# Editing a minibinder against a taiwachelin biosynthesis cyclase

The target is a bacterial cyclase involved in making the lipopeptide siderophore taiwachelin.

Target sequence, possibly a single domain: MSTIEESIDVRVPVQVAYQQWSRFEEFPRFMDGVEEVRQLDDRRLHWRAEVGGKQKEWDAEITQNVPDQCIAWRSVAGAENSGQVNFTALDAGATRVSVRMNYETEGVVEAVGDAAGVLKRKVEGDLKRFKDFIEARA

Starting binder: EKSAEEELEIFFKEVTNEKSFKEFLKEFKKALKKEGFSDKKINGILFLANLYFFANDDEEAKDLEKLIKKLLSQ

Modelled complex:
């Protein structure tokens, strides 16, 4: 099993970072390519994205939601796109936001490494945009 | 019936939802096995296909498409 993990420090209290991330329908405001996230019920989300001129859509399930600590998710399509975001208070006005995504592949290390690099850059960019977004509102 | 390459072209062109993606994974895995790809290589190709389907960025998708095609042609 391979893991990608990226972190960023944001200058807001941990409660603020968690609450913003828990507003899933606001993700299009900082995630590139995401057109809509709609909450279907307390655990299910519908995602719609546009990539290469094609619209794609999928559902996700929230598998853990612990206030001020973590949110975990997985795709319900049976494809592995699961992950977890963790919120760690650095002090009363600062939070470390860490995204971890898990993969179940052991066989093609170089190709997995190249793909992991692509995904790491994407996650880093999304975290940077989240930071800019939330810090502008503080 | 379809080759792995034919399944892959359909995937890049037409698969846009979870139902069709699950059907693609099943047929693509069968085609890869029939064509003699090792389990290790199949796992890697399927992993990249998962990343491609959930990509939400054009650059990410293009890079993944190149990687998948590279592995399939080796």
């Amino acid at each position: 099993m391979s893991t990608i993990e990226e972190s960023i420090d944001v200058r807001v209290p941990v409660q603020v970072a968690y609450q913003q991330w828990s507003r899933f329908e606001e993700f299009p405001r900082f995630m590139d390519g995401v057109e809509e996230v709609r909450q279907l019920d307390d655990r299910r989300l519908h995602w719609r994205a546009e990539v290469g001129g094609k619209q794609k859509e999928w559902d996700a399930e929230i598998t853990q939601n612990v206030p001020d600590q973590c949110i975990a998710w997985r795709s319900v399509a049976g494809a592995e796109n699961s992950g977890q975001v963790n919120f760690t208070a650095l002090d009363a006005g600062a939070t470390r936001v860490s995204v971890r995504m898990n993969y179940e592949t052991e066989g093609v290390v170089e190709a997995v490494g190249d793909a992991a690099g692509v995904l790491k850059r994407k996650v880093e960019g999304d975290l940077k945009r989240f930071k800019d977004f939330i810090e502008a509102r503080a | 019936e379809k080759s792995a390459e034919e399944e892959l072209e359909i995937f890049f062109k037409e698969v846009t939802n979870e139902k069709s993606f699950k059907e693609f994974l099943k047929e693509f895995k069968k085609a890869l096995k029939k064509e003699g790809f090792s389990d290790k290589k199949i796992n890697g190709i399927l992993f990249l296909a998962n990343l491609y389907f959930f990509a939400n960025d054009d650059e990410e998708a293009k890079d993944l498409e190149k990687l998948i095609k590279k592995l399939l042609s080796q």

All structures and binding effects described here are computed, not measured.

## 1. What do p.Lys2Leu, p.Glu18Gln and p.Leu67Ile do together?

They are predicted to be beneficial, and this design becomes the running best. In the binder's second helix, Gln18 removes a negative charge beside target Asp59, keeps the hydrogen bond to its backbone and adds one to the Val76 backbone. Ile67, in the fourth helix, adds contact with target Ala111, while position 2 stays out of the interface. No single edit can be credited.

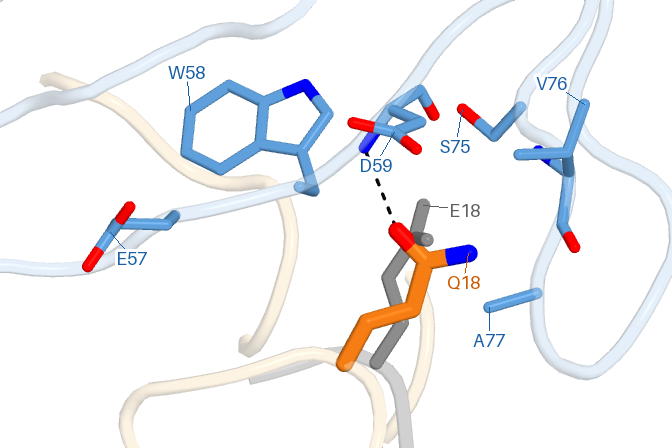
The p.Glu18Gln edit near target Asp59, Val76 and Ala77, with the old side chain gray, the new one orange and target residues blue. In every panel, a dashed line is a polar contact in that particular model; the text follows the consensus of the predictions, so the two can differ.

## 2. How does the binder respond to p.Ala55Met?

The modelled interaction gets stronger, so Met55 is carried forward. This loop residue keeps its backbone hydrogen bond to target Lys56, and its longer side chain now reaches Lys122. Nearby, binder Asp57 gains salt bridges with target Lys122 and Arg129, though it also approaches the like-charged Asp126. Methionine may help settle the loop against this target helix.

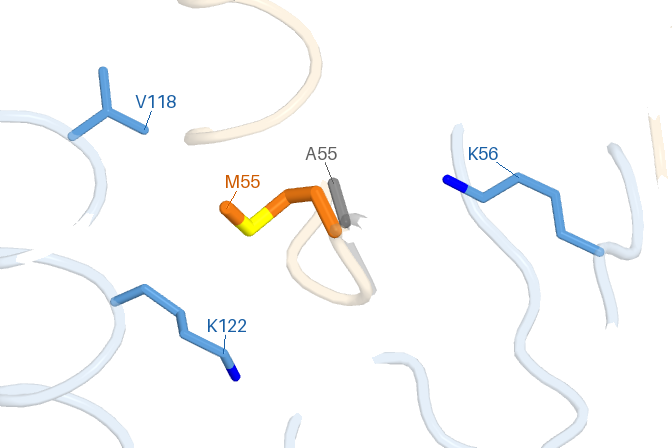
The p.Ala55Met edit with target Lys56, Val118 and Lys122.

## 3. What follows from shortening a side chain with p.Glu60Asp?

The design is expected to be a weaker binder and is set aside. Asp60, in the fourth helix, still meets target Val118 and pairs with Arg121, but no longer touches Lys122. Binder Asp57 also loses its salt bridges. Glutamate's length seems to matter along with its charge.

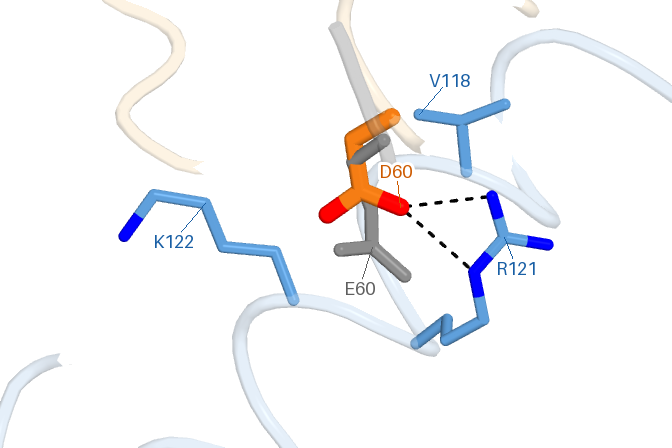
The p.Glu60Asp edit with target Val118, Arg121 and Lys122.

## 4. What happens with p.Asn56Leu in the binder's loop?

The modelled interaction gets much weaker, and Asn56 stays. Asparagine touches target Val34 and hydrogen-bonds to Lys122 and the Asp32 backbone. Leucine's side chain cannot make such bonds and lies against Val51 and Trp58 instead, apparently a poor substitute for a polar anchor.

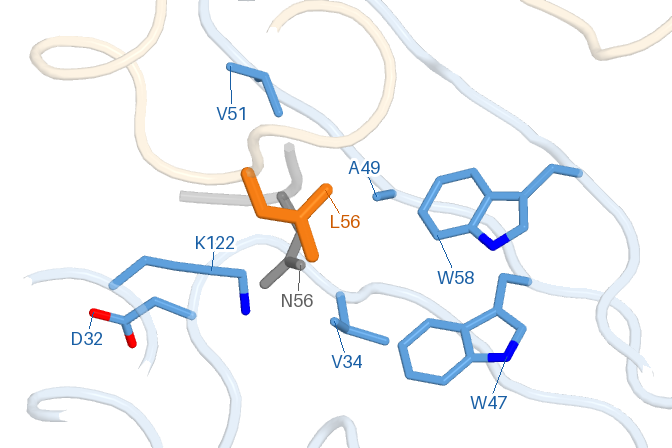
The p.Asn56Leu edit among target Asp32, Val34, Val51, Trp58 and Lys122.

## 5. What is the effect of the reversal p.Gln18Glu?

It is predicted to be neutral, and the running best keeps Gln18. Glutamate loses the hydrogen bond to the target's Val76 backbone and puts a like charge near Asp59, but retains its bond to the Asp59 backbone and touches Ala77. This suggests that p.Glu18Gln alone does not account for the gain in design 1.

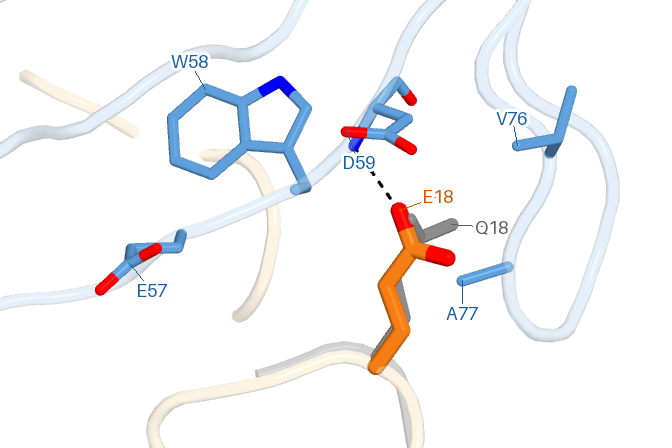
The p.Gln18Glu edit with target Trp58, Asp59, Val76 and Ala77.

## 6. How does the bulkier p.Leu48Phe fare?

This edit is predicted to be deleterious and is dropped. From the binder's third helix, Leu48 only grazes target Ala111 and Ala115, whereas phenylalanine presses against both. Binder Asp57, however, loses its salt bridges, so the ring may shift how the binder sits.

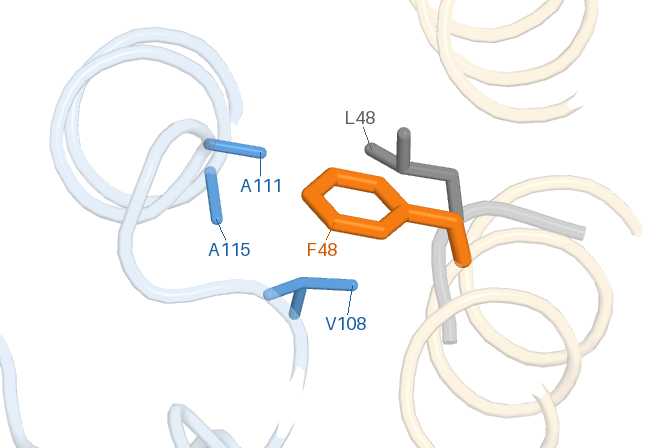
The p.Leu48Phe edit with target Val108, Ala111 and Ala115.

## 7. What does p.Phe12Gln do in the first helix?

A weaker binder is expected, so Phe12 remains. Its backbone hydrogen-bonds to target Lys54, which Gln12 merely brushes, and binder Asp57 loses its pairing with target Lys122. Since the bond at position 12 comes from the backbone, the ring probably acts indirectly, perhaps by supporting the binder's fold.

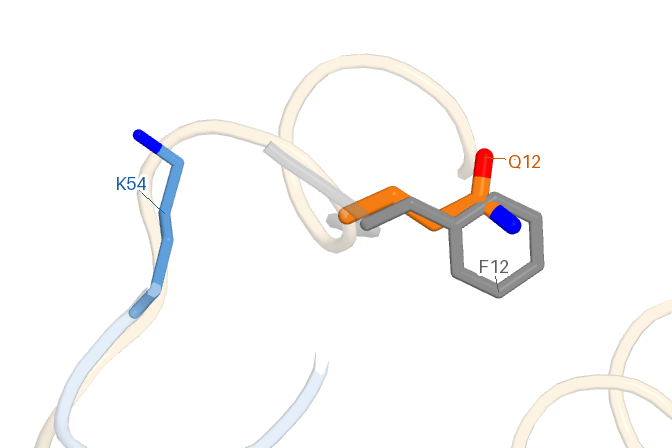
The p.Phe12Gln edit beside target Lys54.

## 8. What comes of combining p.Glu7Ala, p.Met55Ala and p.Ile67Leu?

The modelled interaction weakens sharply, and none is kept. Binder Ala55 lacks methionine's contacts with target Lys56 and Lys122, and Leu67 loses touch with Asp114. Position 7, in the first helix, has no lasting target contact either way. The result fits design 2's preference for methionine, but the edits cannot be separated.

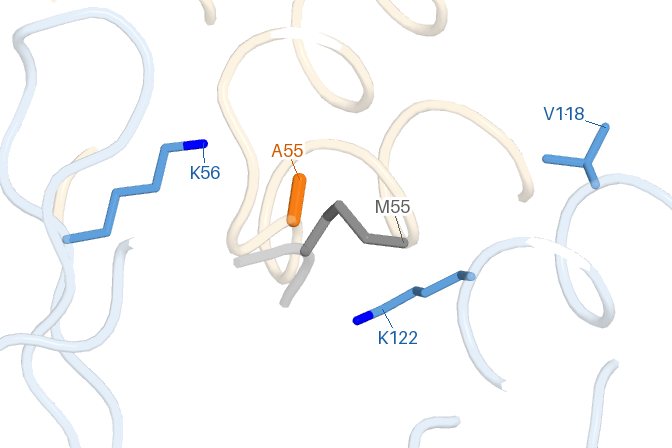
The p.Met55Ala edit with target Lys56, Val118 and Lys122.

## 9. How does lengthening a side chain with p.Asp57Glu turn out?

The edit is predicted to be deleterious, leaving Asp57 in the loop. Glutamate keeps the salt bridge to target Arg129, but loses the one to Lys122 and comes up against the negatively charged Asp32. Among these mixed charges, the shorter acid appears better placed.

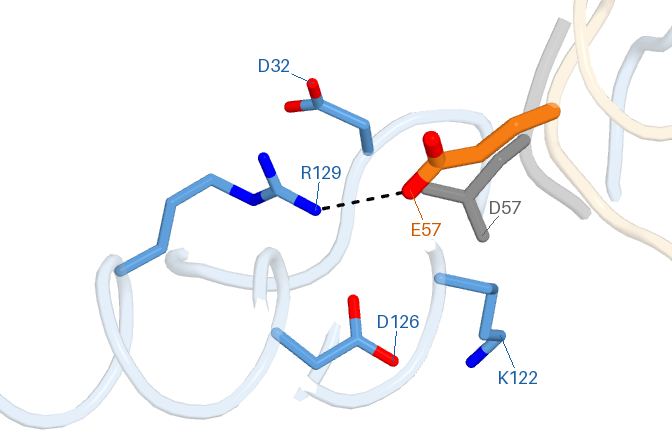
The p.Asp57Glu edit with target Asp32, Lys122, Asp126 and Arg129.

## 10. What about p.Lys13Arg?

The swap is predicted to be neutral and is not adopted. Both positively charged residues only skim target Lys54 from the binder's first helix, which may explain the indifference.

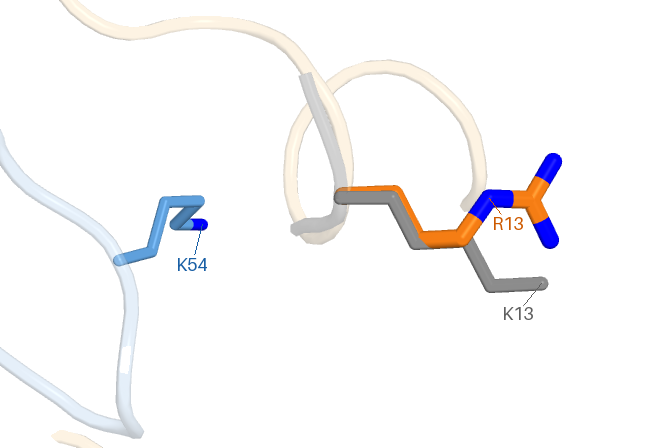
The p.Lys13Arg edit beside target Lys54.

## 11. What does p.Phe53Leu do in the third helix?

The design is expected to be a far weaker binder, so Phe53 stays. Leucine preserves the backbone hydrogen bond to target Lys56 and adds contact with Trp58. Yet binder Asn56 and Asp57 both lose their bonds to target Lys122, suggesting that the ring helps position the following loop.

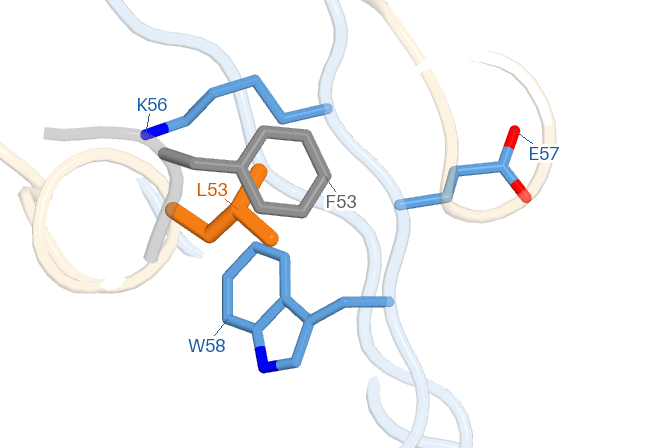
The p.Phe53Leu edit with target Lys56, Glu57 and Trp58.

## 12. And p.Phe53Ile at the same position?

This edit is predicted to be strongly deleterious and is also discarded. Isoleucine touches target Trp58 but loses the bond to Lys56, while binder Phe54 loses its own contact with Trp58. Leucine keeps that bond and still fares badly, so the missing aromatic ring is the likelier common cause.

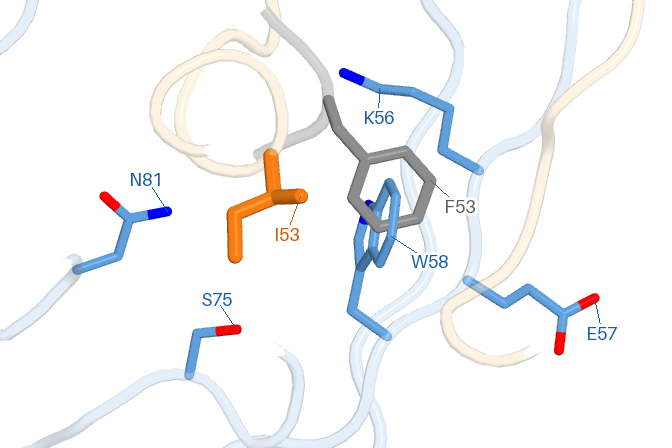
The p.Phe53Ile edit with target Lys56, Trp58, Ser75 and Asn81.

## 13. How do p.Phe54Tyr, p.Met55Gln and p.Asn56Pro fare together?

The modelled interaction becomes far weaker, and the running best stands. Binder Tyr54, ending the third helix, gains a hydrogen bond to the target's Ala77 backbone. In the loop, though, Gln55 loses its bond to target Lys56, Pro56 loses asparagine's bonds to Asp32 and Lys122, and Asp57's salt bridges disappear. Disruption of the loop is a plausible cause, but no edit is isolated.

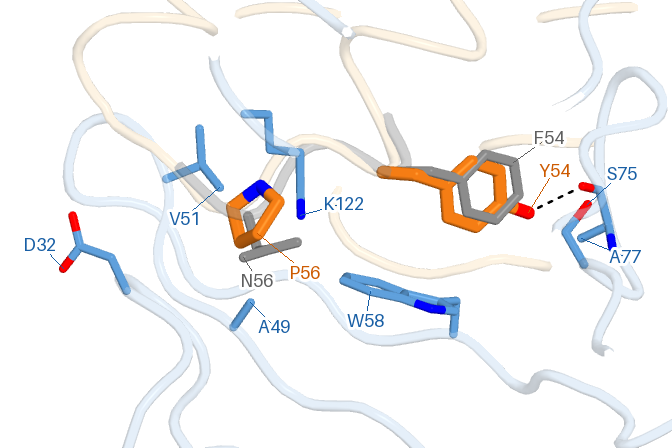
The p.Asn56Pro and p.Phe54Tyr edits with target Asp32, Trp58, Ser75, Ala77 and Lys122.

## 14. What happens when p.Tyr52Phe removes a hydroxyl?

Predicted binding gets weaker, and the third helix keeps Tyr52. Either residue hydrogen-bonds to target Lys56 through its backbone, so the direct contacts do not explain the result. Further away, binder Asp57 loses its salt bridge to target Lys122.

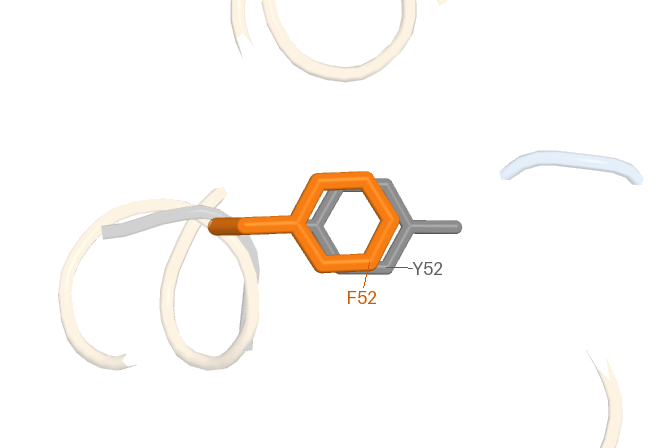
The p.Tyr52Phe edit, with no target residue close enough to be drawn.

## 15. What is the joint effect of p.Asn50Phe, p.Asp57His and p.Lys70His?

Together they are predicted to be deleterious and are left behind. Phe50, in the third helix, trades a hydrogen bond to the target's Ala79 backbone for contact with Ala77 and Glu80. His57 hydrogen-bonds to target Asp126 but gives up the salt bridges to Lys122 and Arg129. His70, in the fourth helix, loses lysine's pairing with target Glu110. Any of these losses could contribute.

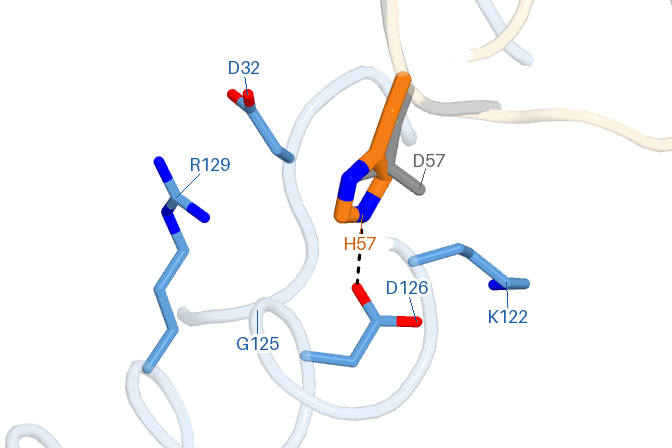
The p.Asp57His edit with target Asp32, Lys122, Asp126 and Arg129.

## 16. What does replacing a ring with p.Phe47Thr do?

The design is expected to be a stronger binder and becomes the running best. In the third helix, Thr47 keeps contact with target Tyr103 and Glu104 and adds a hydrogen bond to the Glu104 backbone. Binder Leu51 now reaches Tyr103 too. A small polar residue seems to suit this accessible backbone, even though binder Phe12 loses its bond to target Lys54.

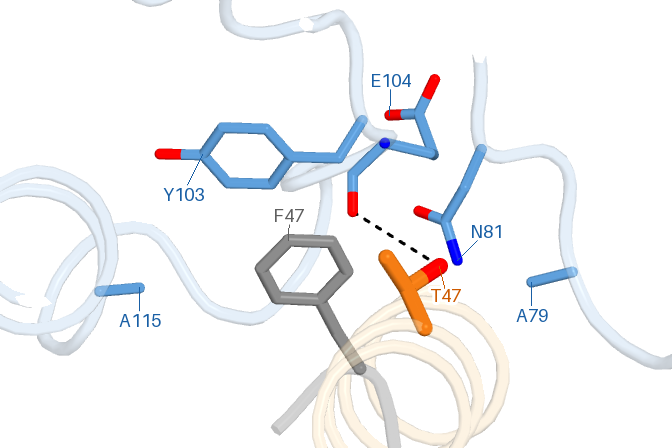
The p.Phe47Thr edit with target Tyr103, Glu104 and Ala115.

## What does this target want from a binder?

The best design overall is design 16, which carries p.Lys2Leu, p.Glu18Gln, p.Phe47Thr, p.Ala55Met and p.Leu67Ile. It is expected to be a much stronger binder than the start, and its interface is modelled with confidence.

Final binder: ELSAEEELEIFFKEVTNQKSFKEFLKEFKKALKKEGFSDKKINGILTLANLYFFMNDDEEAKDLEKIIKKLLSQ

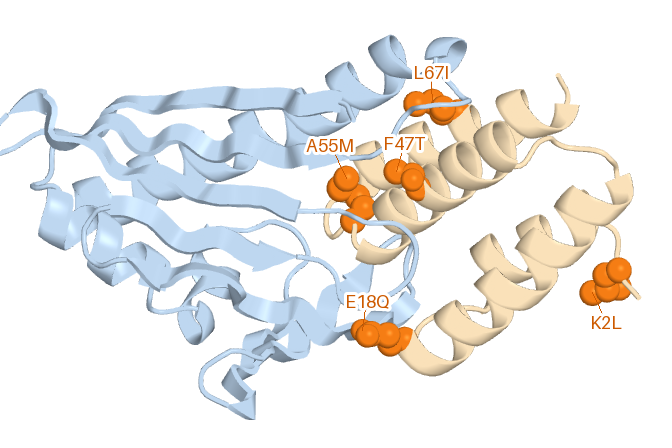
The whole final complex, with the target pale blue, the binder pale orange and side chains that differ from the start as orange spheres.

The predictions favor an interface centered on the binder's third helix and the following loop. Small, polar Thr47 meets target Tyr103 and Glu104, Phe54 rests against Trp58, and the backbones of Tyr52, Phe53 and Met55 hydrogen-bond to Lys56. Around target Lys122, they favor a long methionine at 55, a hydrogen-bonding asparagine at 56 and a short acid at 57, with the longer Glu60 also pairing with Arg121. Hydrophobic Leu64, Ile67 and Leu71 cover the target surface from Val108 to Val118.

Binder positions 13 and 18 tolerate the conservative swaps tried. The predictions argue against replacing Phe12 with glutamine, Phe53 with an aliphatic residue or Asn56 with leucine, and against enlarging Leu48, removing Tyr52's hydroxyl or changing the length of either acid at 57 and 60. Many designs predicted to be weaker lose the salt bridge between binder Asp57 and target Lys122, even when the edit lies elsewhere, so that pairing appears worth preserving.